The target is the non-specific lipid-transfer protein AP10-like from Myrtoideae.

Target sequence: MGSTTSNRQLAAKVLFFLIIMFMSSNPANSITCQDALKVILPCGPFALGTVPPPPSAACCSGAHTLASMADSTEARRTLCQCYKDIPPSVGIKPERVQQIPQYCKVDVTIPTDPHVDCSSIP

Starting nanobody, numbered sequentially along the chain: QVQLVESGGGLVQSGDSLRLSCTASGRLGDLLLVGWYRQAPGKRRELVADILFGNLAIYADSVKGRFTISRDNTKDTVYLQMNSLKPEDTAVYYCNAQEDDSPEDYWGKGTQVTVSS

Co-folded model of the target and the binder:
Amino acid sequence: MGSTTSNRQLAAKVLFFLIIMFMSSNPANSITCQDALKVILPCGPFALGTVPPPPSAACCSGAHTLASMADSTEARRTLCQCYKDIPPSVGIKPERVQQIPQYCKVDVTIPTDPHVDCSSIP
Amino acid sequence: QVQLVESGGGLVQSGDSLRLSCTASGRLGDLLLVGWYRQAPGKRRELVADILFGNLAIYADSVKGRFTISRDNTKDTVYLQMNSLKPEDTAVYYCNAQEDDSPEDYWGKGTQVTVSS
């Protein structure tokens, strides 16, 4: 009884300590716009309107990855600013971008207002 | 398959300018991403500049304001204009491209840039 219970408590303490050390030794969890844009790169043809709906499987895979990267308020605000900073001359079609969550079954809301204050995103 | 050939590297002095060229064997305009990376001895390969989605330019912080990436689809060529060069810019510079359907990148063989103090 005590041997088995003691081993579980020790394992939990070691695992908890290792998790804390891992989290403490990792660099800040800031994402970059470069990383985000490369992840969603396969959505480019759909977002530019050069291919018909639906978005490709690779686009949807990137959308799911990007959603998992948006796991904190800071990350979501950074991604909001990355999107907002794309110049209109690039030719990204906002109506196409707004369709990606539904087509790819990703539970996110993409801002529709080009003047959105990304610091207000929850 | 796309072939990428870099040119324009060389030995220059601090403060000089160089222009690198990368010519693609296929239509450059069909590529989702074209760009430049560099690798100094003993360091990891790092991004210098990319053009995504045809015309969205992104730069590493260390080169912003000094380097300019551009492309000419009629010549299937990507350029990197490097101004105000520093010894820290010494590296092999690689052209990189990615297609819309493939997870695989294409890489050139690289061109050496050496900046003496």

Binding was never measured: every structure and outcome here is a computed prediction.

## Mutant 1

Does the Asp50Leu mutant gain or lose affinity for the target?

Prediction: It loses a great deal of modelled affinity. Binder Asp50, in CDR2, forms a salt bridge with target Lys38. Leucine has no charge to offer the lysine, and the mutant cannot be placed reliably on the target, which suggests that this charge pair anchors the interface.

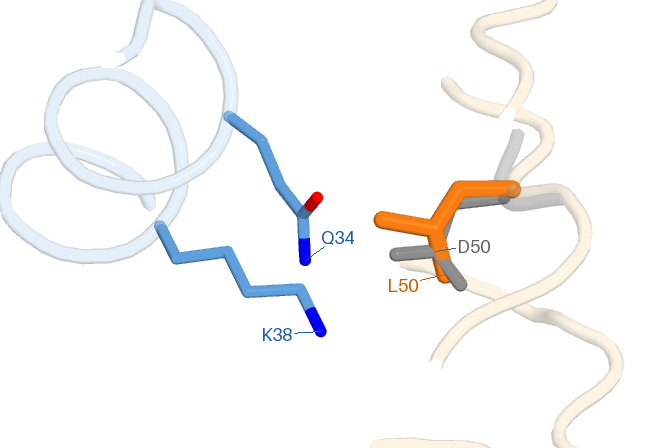
Asp50Leu laid onto the earlier pose, with the old side chain gray, the new one orange, and target Gln34 and Lys38 blue. Each close-up shows one of several predicted models, with close polar atoms joined by dashes; some don't hold up in repeat predictions, and the text doesn't count them.

## Mutant 2

Would Asp50Arg/Asp100Trp be likely to compromise the binder's hold on the target?

Prediction: Yes, severely. Arginine puts a positive charge opposite target Lys38, while tryptophan replaces a small CDR3 residue resting against target Pro45. No dependable binding mode emerges. Charge repulsion is a plausible cause, though the two mutations are not tested separately.

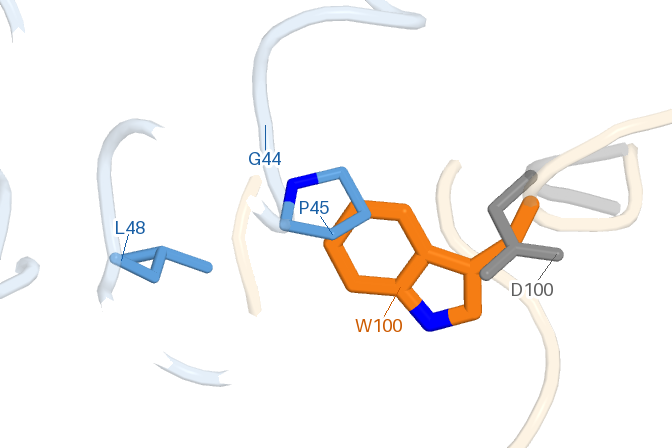
Asp100Trp laid onto the earlier pose, near target Gly44, Pro45 and Leu48.

## Mutant 3

Judge the Phe53Trp/Ile58Phe mutant: does binding drop?

Prediction: No, computed binding climbs, and this becomes the parent sequence for what follows. In CDR2, Phe53 lies against target Leu37, Leu41 and Gly44. Trp53 trades Leu37 for target Ile92 and adds a hydrogen bond to the Leu41 backbone, something a phenylalanine side chain cannot do. Phe58 keeps the contact with target Gln34 and also reaches Leu37. Either mutation may supply the gain, which comes despite lost contacts at binder Tyr37, Leu47 and Gln98.

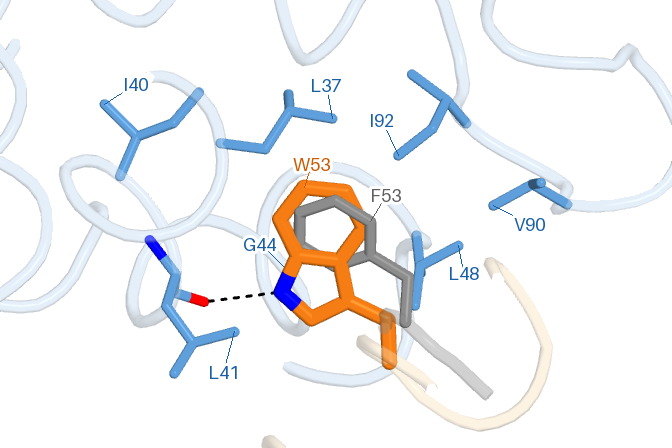
Phe53Trp among target Leu37, Leu41, Gly44, Leu48 and Ile92.

## Mutant 4

If Leu33Phe/Asp50Tyr/Leu56Phe/Asp100Pro were the only differences from the parent sequence, would binding remain the same?

Prediction: No, it is expected to fall sharply. In the parent sequence, Leu33 meets target Lys38 and Leu41, Asp50 bonds with target Gln34 and Lys38, Leu56 meets target Val90, and Asp100 grazes target Pro42. The mutant has no trustworthy placement. Removing the salt bridge probably hurts, but any of the four mutations could contribute.

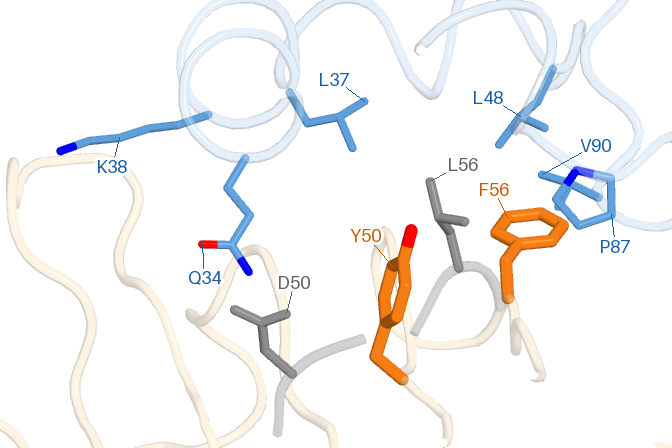
Leu56Phe and Asp50Tyr, with target Gln34, Leu37, Lys38 and Val90.

## Mutant 5

Hypothetically, would Leu33Phe alone make this binder worse or better?

Prediction: Much worse. The CDR1 leucine fits against target Lys38 and Leu41, and with phenylalanine the model finds no convincing complex. The rigid ring is probably too bulky here. This mutation could by itself account for the previous result.

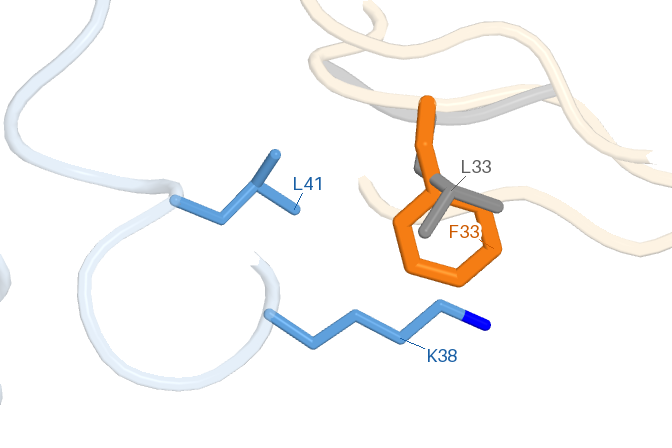
Leu33Phe beside target Lys38 and Leu41.

## Mutant 6

Does Asn55Arg leave binding intact?

Prediction: Yes, and modelled binding improves, so Arg55 joins the parent sequence. Asn55 in CDR2 touches only target Val90. Arginine keeps that contact, hydrogen-bonds to the Val90 backbone and extends to target Leu48. Its long stem and polar tip seem to suit a greasy patch with accessible backbone. Meanwhile, binder Trp53 exchanges target Ile92 for Leu48.

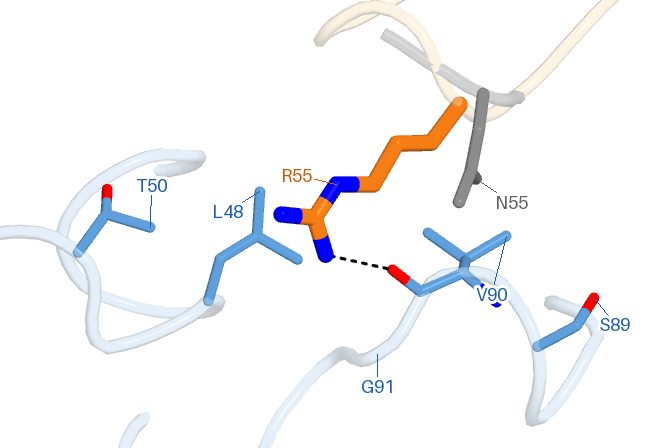
Asn55Arg near target Leu48, Ser89, Val90 and Gly91.

## Mutant 7

Does the Leu32Phe/Arg55Leu/Phe58Tyr/Asp100Phe mutant gain or lose affinity?

Prediction: It loses heavily in computed affinity. In the parent sequence, Leu32 covers target Leu41, Pro42 and Pro45, Arg55 engages target Leu48 and Val90, Phe58 meets target Gln34 and Leu37, and Asp100 brushes target Pro42. Added bulk and removal of arginine's hydrogen-bonding tip may both matter, but the mutant's position is too uncertain to tell.

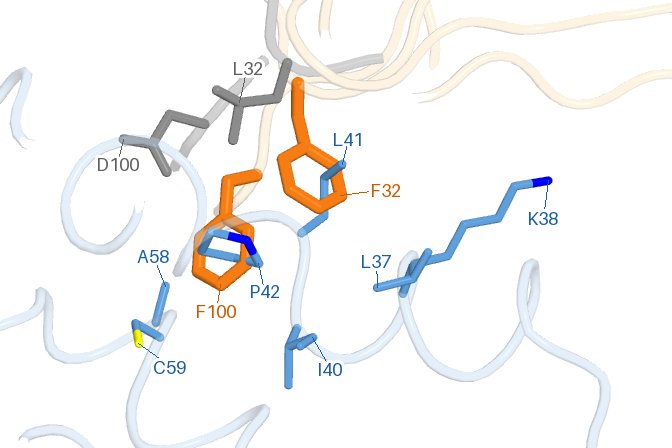
Leu32Phe and Asp100Phe laid onto the earlier pose, with target Lys38, Leu41 and Pro42.

## Mutant 8

Would Leu31Ile/Leu33Ala/Ala57Ile/Phe58Leu be likely to compromise the binder's hold?

Prediction: Unlikely; the hold is expected to tighten, and all four mutations enter the parent sequence. Ala33 keeps target Leu41 but gives up Lys38, and Leu58 meets target Gln34 and Leu37 just as phenylalanine does. Positions 31 and 57 make no lasting contact before or after. Elsewhere, binder Leu56 reaches target Leu37, and binder Gln98 gains a hydrogen bond to target Lys38. A smaller residue 33 may let the surfaces settle together, although no single mutation can be credited.

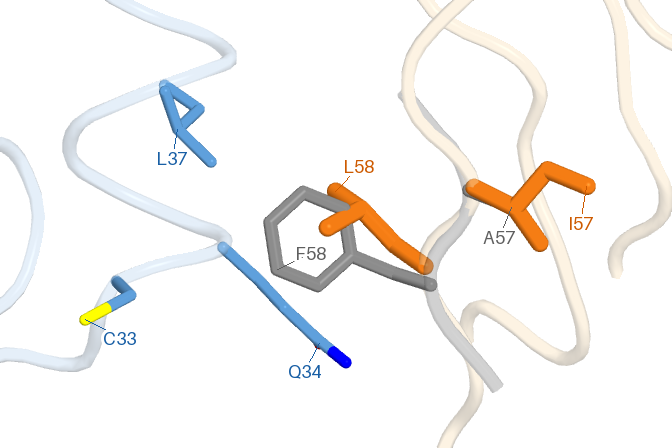
Phe58Leu and Ala57Ile, with target Cys33, Gln34 and Leu37.

## Mutant 9

Judge the Trp53Asn/Arg55Ile mutant: does binding drop?

Prediction: Yes, computed binding drops steeply. Asn53 retains only target Leu48, losing tryptophan's contacts with Leu41 and Gly44 and its backbone hydrogen bond. Ile55 still meets target Leu48 and Val90, but its side chain cannot hydrogen-bond. Binder Leu52 also parts from target Leu37. The combined loss of packing and backbone bonds probably explains the fall.

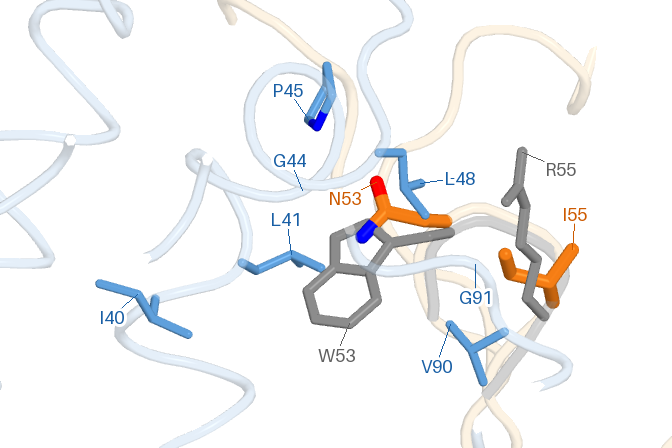
Trp53Asn and Arg55Ile, with target Leu41, Gly44, Leu48 and Val90.

## Mutant 10

If Leu28Thr/Val34Ile were the only differences from the parent sequence, would binding remain the same?

Prediction: Yes, it is expected to stay about the same. Neither CDR1 position touches the target consistently with either side chain, which fits the neutral result. The mutations are not kept.

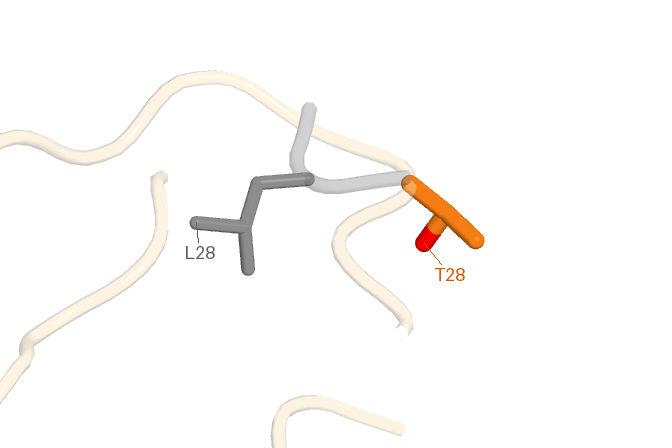
Leu28Thr, with no target residue close enough to draw.

## Mutant 11

Hypothetically, would Leu32Phe alone make this binder worse or better?

Prediction: Worse. Phenylalanine lies against target Leu41, Pro42 and Pro45 just as leucine does, so the contacts do not explain the loss. A flat ring may match this stretch of helix less well than a branched chain.

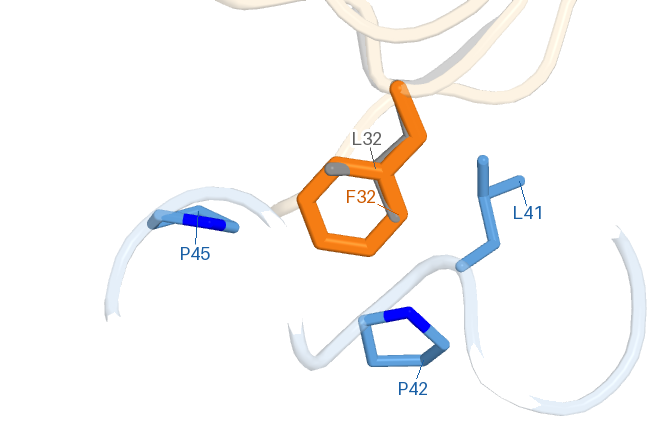
Leu32Phe, with the old binder laid onto the new pose beside target Leu41, Pro42 and Pro45.

## Mutant 12

Does Leu28Thr/Gln98Phe leave binding intact?

Prediction: Yes, modelled binding is essentially untouched, and the parent sequence stays. Phe98 in CDR3 keeps the contact with target Leu41 but loses glutamine's hydrogen bond to Lys38, suggesting that this bond is dispensable. Binder Leu32 slips off target Pro42, and position 28 still has no stable partner.

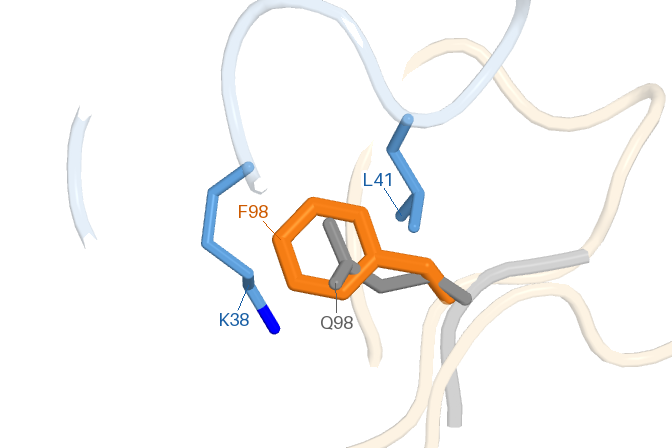
Gln98Phe beside target Lys38 and Leu41.

## Mutant 13

Does the Leu58Met mutant gain or lose affinity?

Prediction: Neither; computed affinity is about unchanged, and leucine is retained. Methionine stays against target Gln34 but lets go of Leu37. This CDR2 position appears to tolerate hydrophobic side chains of different shapes.

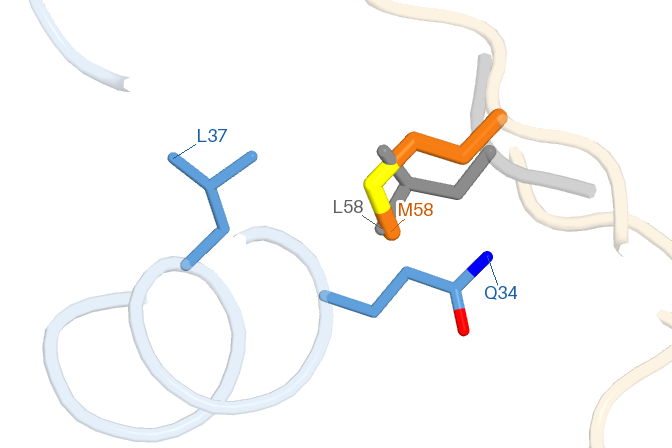
Leu58Met beside target Gln34 and Leu37.

## Mutant 14

Would Leu32Ile/Leu52Tyr be likely to compromise the binder's hold?

Prediction: Yes, the hold is expected to weaken. Ile32 keeps target Leu41 but loses Pro42 and Pro45, while Tyr52 adds target Lys38 to leucine's contacts with Leu37 and Leu41. Binder Leu56 gains target Ile86, but binder Leu58 leaves target Leu37, and binder Gln98 leaves target Lys38 and Leu41. Poorer coverage of the prolines or crowding by tyrosine could be responsible.

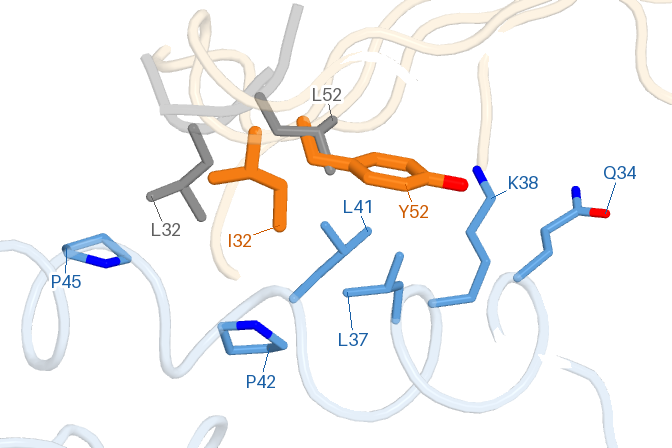
Leu52Tyr and Leu32Ile, with target Leu37, Lys38, Leu41, Pro42 and Pro45.

## Mutant 15

Judge the Leu32Phe/Ala33Val mutant: does binding drop?

Prediction: Yes, modelled binding drops a long way. Phe32 still meets target Leu41, Pro42 and Pro45, and Val33 still meets Leu41. However, binder Gln98 loses target Lys38 and Leu41, while binder framework residue Tyr37 picks up a hydrogen bond to that lysine. The loss exceeds that of Leu32Phe alone, suggesting that even valine crowds position 33, at least beside Phe32.

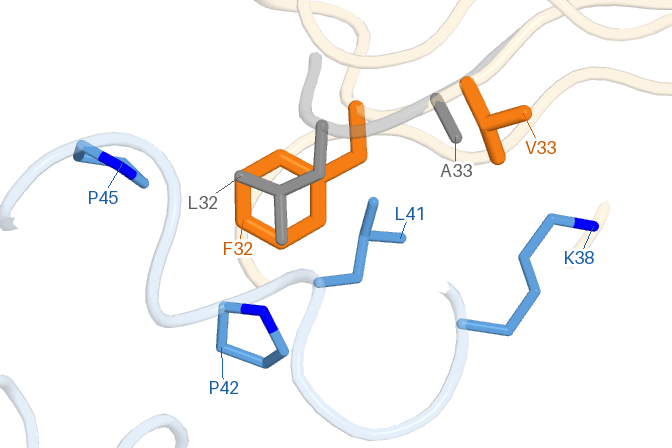
Leu32Phe and Ala33Val, with target Lys38, Leu41, Pro42 and Pro45.

## Mutant 16

If Asp105Asn were the only difference from the parent sequence, would binding remain the same?

Prediction: Yes, computed binding is about the same, and the mutation is not kept. Neither side chain at this CDR3 position makes a lasting target contact, so its charge seems to matter little.

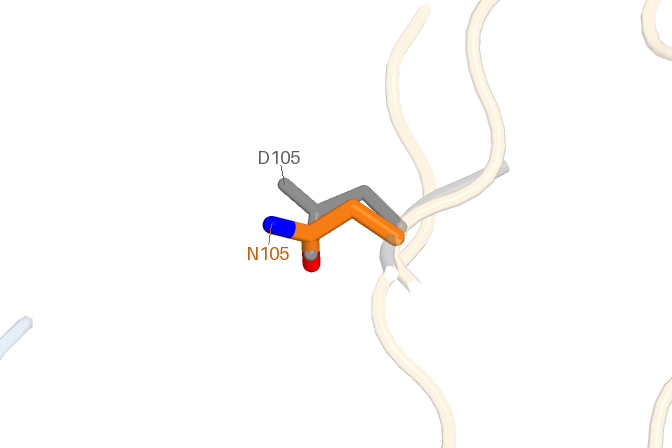
Asp105Asn, with no target residue close enough to draw.

## What the predictions favor

The best design is mutant 8, which is predicted to bind far better than the starting nanobody through a confidently modelled interface. In all, it carries Leu31Ile/Leu33Ala/Phe53Trp/Asn55Arg/Ala57Ile/Ile58Leu.

Final sequence: QVQLVESGGGLVQSGDSLRLSCTASGRLGDILAVGWYRQAPGKRRELVADILWGRLILYADSVKGRFTISRDNTKDTVYLQMNSLKPEDTAVYYCNAQEDDSPEDYWGKGTQVTVSS

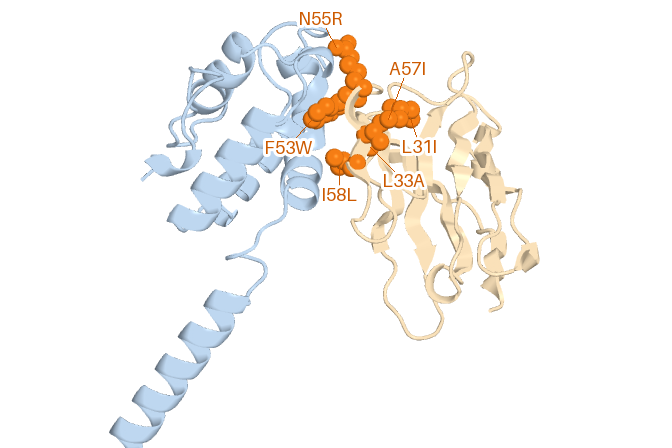
The whole final complex, with the target pale blue, the binder pale orange and the side chains that differ from the start as orange spheres.

The predictions favor a binder that covers the target's hydrophobic helical surface, from Leu37 through Leu41 to Leu48, and secures it with a few polar bonds. CDR2 does most of this. Asp50 supplies a negative charge for target Lys38, Trp53 and Arg55 combine packing with hydrogen bonds to the target backbone at Leu41 and Val90, and leucines at 52, 56 and 58 gather around target Leu37. In CDR1, the favored pair is Leu32, against target Pro42 and Pro45, and a small Ala33.

The predictions argue against removing the charge at binder position 50, placing phenylalanine at 32 or 33, and shortening 53 and 55 together. Positions 58 and 98 allow some variation, while the mutations tried at 28, 34 and 105, which lack stable target contacts, bring no predicted benefit.